Target, a PEP-CTERM sorting domain-containing protein from Aliiroseovarius: MIRLSLLIIGLSTSAAFSNPITQVPYDTIAQTAAGLIDFEEYPVLPEPGQAIQGTIHAPGAALGAMLNGQALGEEEGFAALEGAPTRPPRVLQPTHTPPHAVAFHAGFGSNALFPLGPDGFEKRSGRGEGVLAISFDAPIQSFALRLHLDYADPLGSRPAPGPVQLHFYGADASLSHVAQVTPGHGVHSFGFQSDAPIMAITLTHQDPGGIAIDDIRYSLKNLAN

Starting minibinder, 63 residues: MRRYRERGGHRFLYVLFYYEDENGRVVSETVLFDEDHPDFDEALEEFYEENEEDIERFGVRYR

The site on the target combines charged residues (Glu47, Arg124, Glu129), exposed phenylalanines, and loops around Tyr151 to Pro159 and Pro208 to Gly209. The binder meets it mainly with three strands. Every structure and change in binding described here is predicted rather than measured. Each trial changes the binder's parent sequence, meaning the best design so far.

## Trial 1: position 12

What is the net effect of tryptophan in place of Phe12?

Result: A net loss in predicted binding. Phe12, on the binder's second strand, lies against target Arg158. The larger ring may not fit there, but the variant cannot be placed reliably.

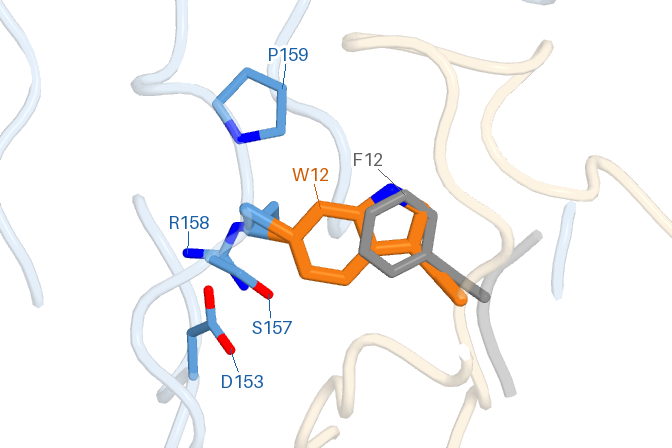
Tryptophan in place of Phe12 near target Arg158 and Pro159, with the old side chain gray, the new orange and target residues blue. Throughout, dashed lines are the polar contacts of just the one model drawn; the text goes by what most predictions agree on, which may be fewer bonds.

## Trial 2: position 37

Does phenylalanine in place of His37 make a stronger or weaker binder?

Result: Weaker, by prediction. This binder loop histidine touches target Leu155. Phenylalanine would ordinarily suit a leucine neighbor, so that contact does not explain the loss, and the new arrangement is uncertain.

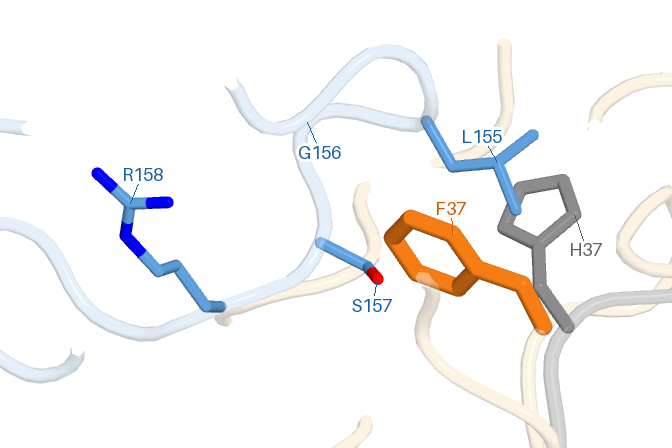
Phenylalanine in place of His37, overlaid on the parent's pose near target Leu155 and Ser157.

## Trial 3: positions 3 and 34

Would histidine in place of Arg3, with serine in place of Asp34, loosen the binder's hold?

Result: Yes, the modelled hold loosens. Binder Arg3 only grazes target Lys123 from a loop, while third-strand Asp34 hydrogen-bonds to target Ser157. Serine may be too short for that bond, but with no dependable structure and two changes, the cause stays open.

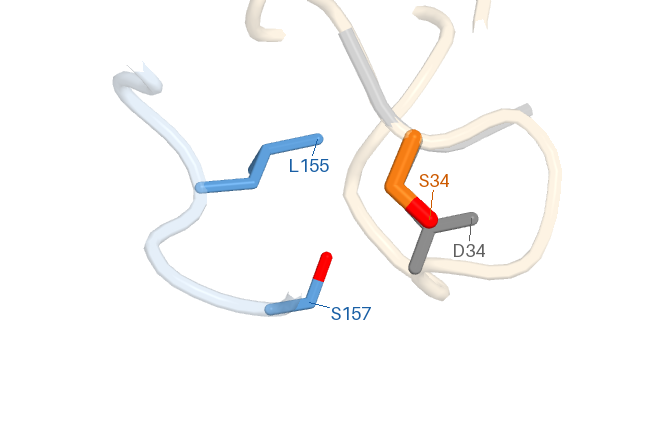
Serine in place of Asp34, overlaid on the parent's pose near target Leu155 and Ser157.

## Trial 4: positions 7 and 30

What verdict describes the effect of tyrosine in place of Arg7 and arginine in place of Thr30?

Result: Improvement, in predicted binding. On the binder's first strand, Arg7 touches only target Pro208. Tyrosine adds contacts with target Phe78, Arg158 and Pro159, and hydrogen bonds to Glu129 and the Gly209 backbone.

On the binder's third strand, Thr30 hydrogen-bonds to target Arg124 and touches Tyr151. Arginine keeps the Tyr151 contact, forms a salt bridge with target Glu47, and bonds to the target backbone at Arg124, Arg127 and Gly209, which may offset the positive charge nearby. Either change could account for the gain, and both carry forward.

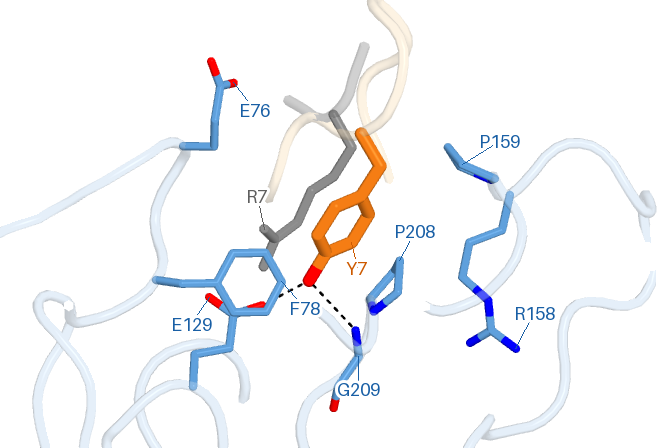
Tyrosine in place of Arg7 among target Phe78, Glu129, Pro159 and Pro208.

## Trial 5: positions 30 and 34

Is glycine in place of Arg30, with serine in place of Asp34, a gain or a loss?

Result: A large predicted loss. Glycine cannot supply arginine's salt bridge to target Glu47 or its hydrogen bonds, and may loosen the strand. Serine may also disturb the bond to target Ser157. No reliable structure emerges.

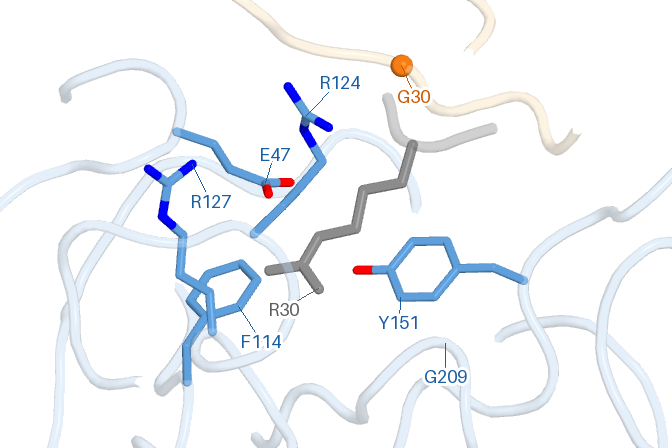
Glycine in place of Arg30 near target Glu47, Arg124 and Tyr151.

## Trial 6: positions 3 and 16

With lysine in place of both Arg3 and Leu16, does binding match, exceed or fall short of the parent sequence's?

Result: It is predicted to fall far short. Binder Arg3 hardly reaches the target, whereas second-strand Leu16 rests against target Glu47 and Arg124. Added charge beside that arginine could be costly, though the changes are not separated and the variant's placement is unclear.

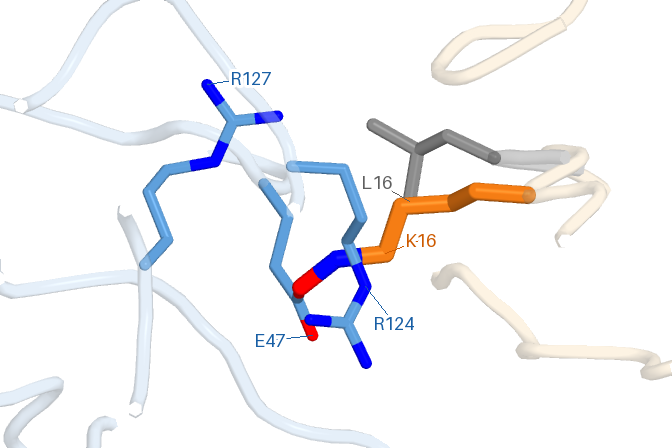
Lysine in place of Leu16 near target Glu47, Arg124 and Arg127.

## Trial 7: position 2

What is the net effect of tyrosine in place of Arg2?

Result: Essentially none on computed binding. This binder loop position trades a backbone hydrogen bond to target Lys123 for contact with target Arg124, which binder Tyr14 stops leaning on. These shifts may cancel, and Arg2 stays.

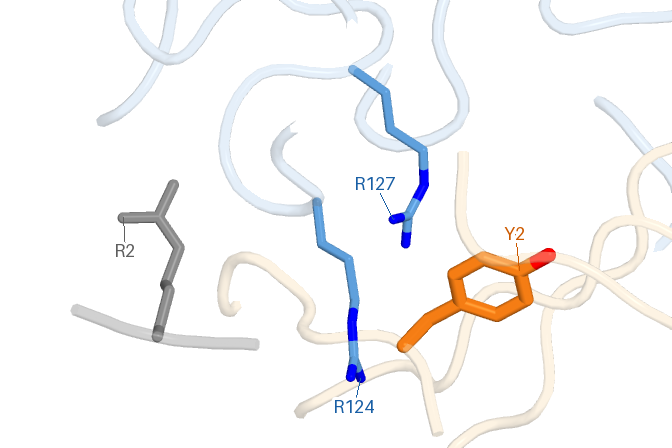
Tyrosine in place of Arg2 near target Arg124 and Arg127, with the parent overlaid on the new pose.

## Trial 8: positions 32 and 39

Is the binder stronger or weaker with histidine in place of Leu32 and threonine in place of Asp39?

Result: Much weaker in the prediction, with no trustworthy placement. Binder Leu32 pairs its backbone with target Ala152 and touches Gly209, while binder Asp39 only brushes target Leu155 from a loop. A polar ring on the third strand seems the likelier cause.

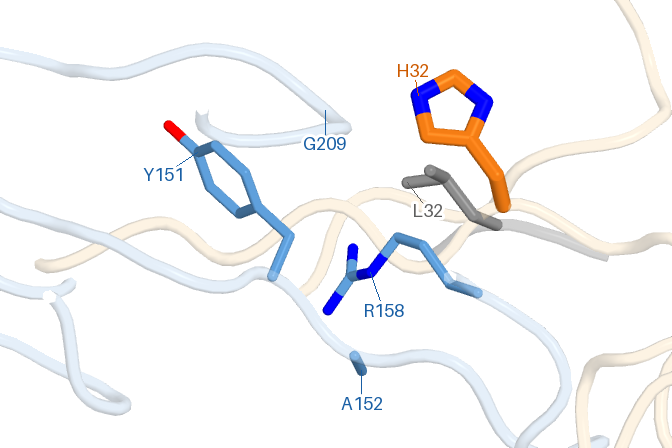
Histidine in place of Leu32, overlaid on the parent's pose near target Ala152 and Gly209.

## Trial 9: position 34

Would tyrosine in place of Asp34 loosen the hold?

Result: Yes, it is expected to loosen. A bulky ring probably cannot reproduce aspartate's hydrogen bond to target Ser157, although the variant's contacts are unresolved.

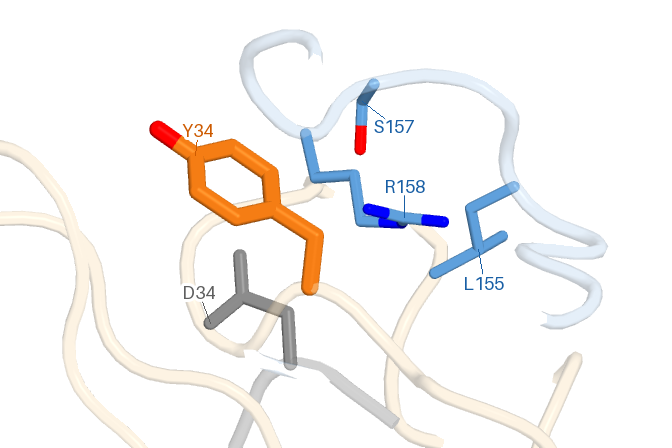
Tyrosine in place of Asp34 near target Leu155, Ser157 and Arg158.

## Trial 10: position 18

What consequence does leucine in place of Tyr18 have?

Result: None, for predicted binding. The second-strand tyrosine touches target Pro46 and hydrogen-bonds to the Glu47 backbone. Leucine makes no lasting contact, suggesting those interactions add little. The parent sequence keeps Tyr18.

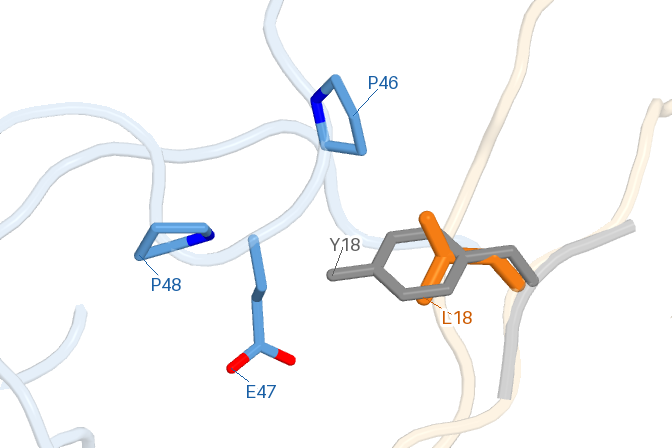
Leucine in place of Tyr18 near target Pro46, Glu47 and Pro48.

## Trial 11: position 32

Would lysine in place of Leu32 be a gain or a loss?

Result: A large loss in modelled binding. The variant has no well-defined placement, but a charge probably sits poorly where leucine lies against target Gly209, with target Arg158 nearby.

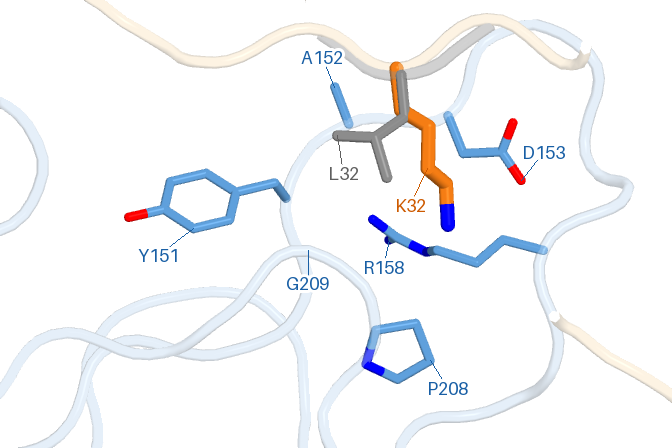
Lysine in place of Leu32, overlaid on the parent's pose near target Ala152, Arg158 and Gly209.

## Trial 12: position 63

With aspartate in place of Arg63, does binding match, exceed or fall short of the parent sequence's?

Result: It is predicted to exceed it. The binder's terminal arginine only skims target Glu122, Lys123 and Arg124, whereas aspartate makes a backbone-to-backbone hydrogen bond with Arg124. Reversing the charge may ease the approach to this mostly positive patch. Binder Phe12 and Glu29 also gain contacts with target Pro159 and Ala106, respectively. The change carries forward.

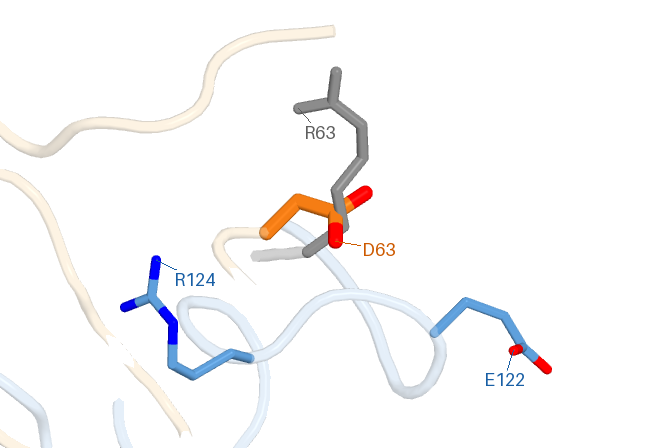
Aspartate in place of Arg63 near target Glu122 and Arg124.

## Trial 13: positions 33 and 37

What is the net effect of leucine in place of Phe33 and serine in place of His37?

Result: A large net loss in computed binding. Leucine keeps the third strand's contact with target Pro154, but serine nearly loses histidine's contact with target Leu155. Elsewhere, binder Glu29 leaves target Ala106 and binder Asp63 settles against target Arg124.

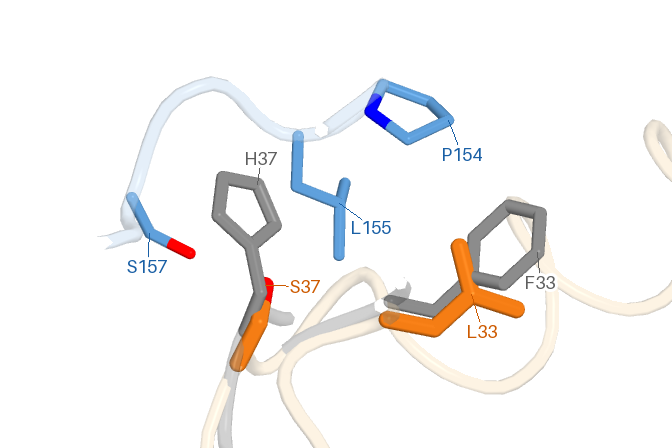
Leucine in place of Phe33 and serine in place of His37 near target Pro154 and Leu155.

## Trial 14: position 14

Does asparagine in place of Tyr14 make a stronger or weaker binder?

Result: Stronger, by prediction. The second-strand tyrosine touches target Arg124, Ser125 and Gly209, with hydrogen bonds to Arg124, Glu129 and Gly209. Asparagine merely rests against Arg124, so the contacts do not explain the gain. The change carries forward.

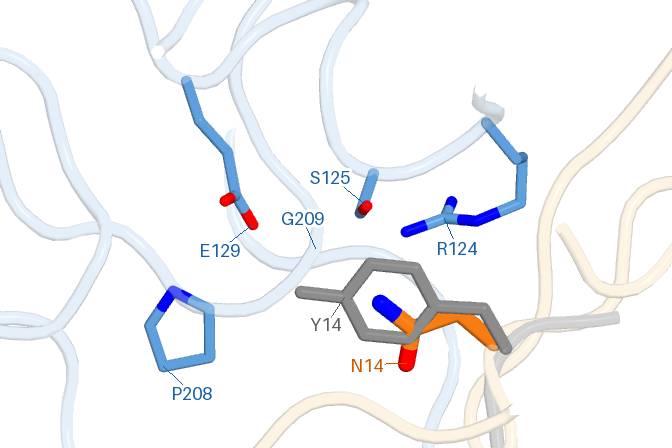
Asparagine in place of Tyr14 near target Arg124, Ser125 and Glu129.

## Trial 15: position 31

Would isoleucine in place of Val31 loosen the hold?

Result: No, the modelled hold is about the same. Both branched, nonpolar side chains meet target Ala152 and Pro154 from the third strand, and the extra carbon apparently adds little. Valine stays.

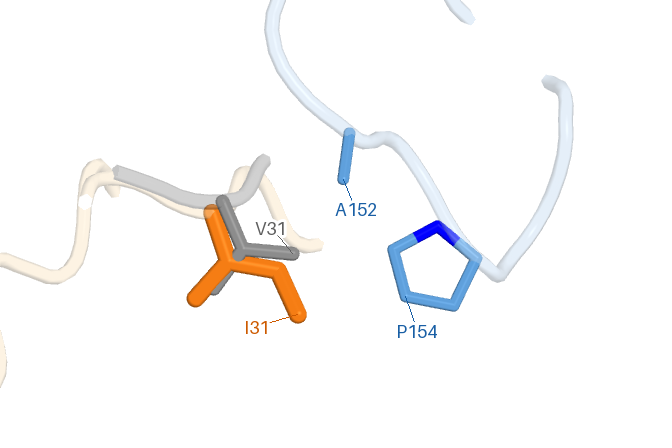
Isoleucine in place of Val31 near target Ala152 and Pro154.

## Trial 16: position 32

What word sums up the effect of proline in place of Leu32?

Result: Decline, and a steep one in predicted binding. Proline touches target Ala152, Asp153 and Arg158, but the backbone bond to Ala152 disappears, plausibly because proline has no amide hydrogen. Binder Tyr7 also loses its contacts with target Gly209, and binder Phe12 with target Ser157.

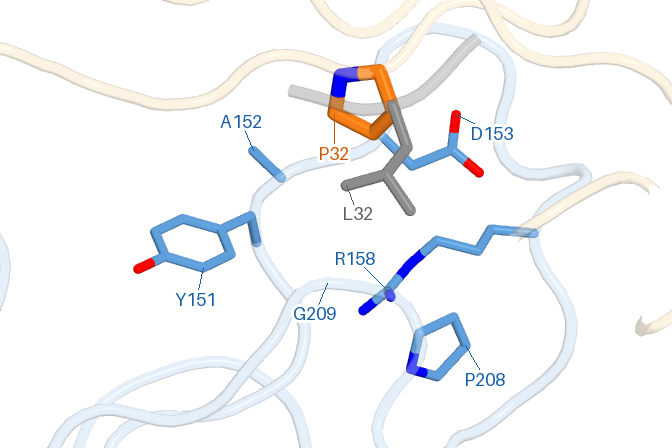
Proline in place of Leu32 near target Ala152, Asp153 and Arg158.

## Trial 17: position 33

Is leucine in place of Phe33, alone, a gain or a loss?

Result: Neither, in the prediction. Contact with target Pro154 persists, and binder Leu32 gains contact with target Arg158. This points to the serine at position 37 as the likely problem in trial 13, though the parent sequence differs at position 14. Phenylalanine stays.

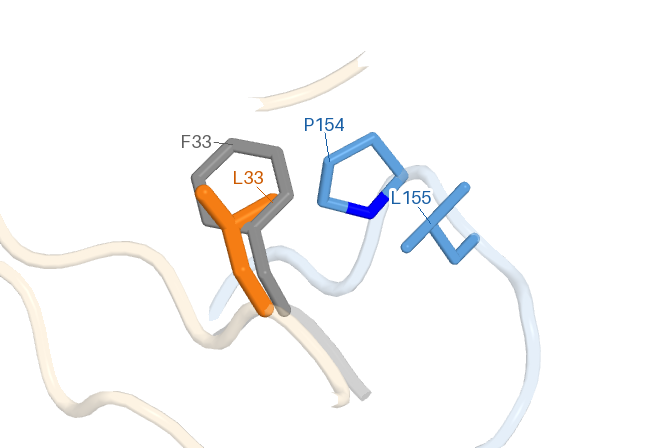
Leucine in place of Phe33 near target Pro154 and Leu155.

## What does this target want from a binder?

The best design overall: MRRYREYGGHRFLNVLFYYEDENGRVVSERVLFDEDHPDFDEALEEFYEENEEDIERFGVRYD

It carries Tyr7, Asn14, Arg30 and Asp63, has a confidently modelled interface, and is predicted to bind far better than the start.

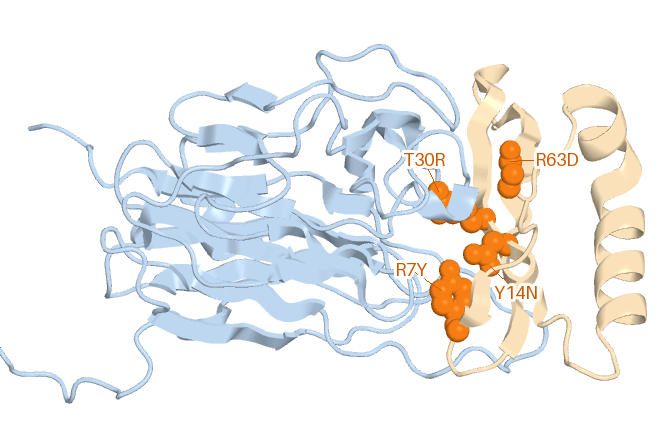
The final complex, with the target pale blue, the binder pale orange and side chains that differ from the start as orange spheres.

The predictions favor a binder whose third strand pairs with target Ala152 through leucine at position 32. They also favor, as a pair, tyrosine at 7 reaching target Phe78 and Glu129 and arginine at 30 bridging to target Glu47. Along the target's Leu155 to Pro159 stretch, they prefer binder Phe12, Asp34 and His37 to the bulkier or less polar aromatics tried. Asparagine beats tyrosine at 14, aspartate beats arginine at 63, and leucine at 16 is probably worth keeping.

Binder positions 2, 18, 31 and 33 tolerate the changes tried. The predictions argue strongly against lysine or proline at 32 and, on evidence from paired changes, against glycine at 30, lysine at 16, histidine at 32 and serine at 37.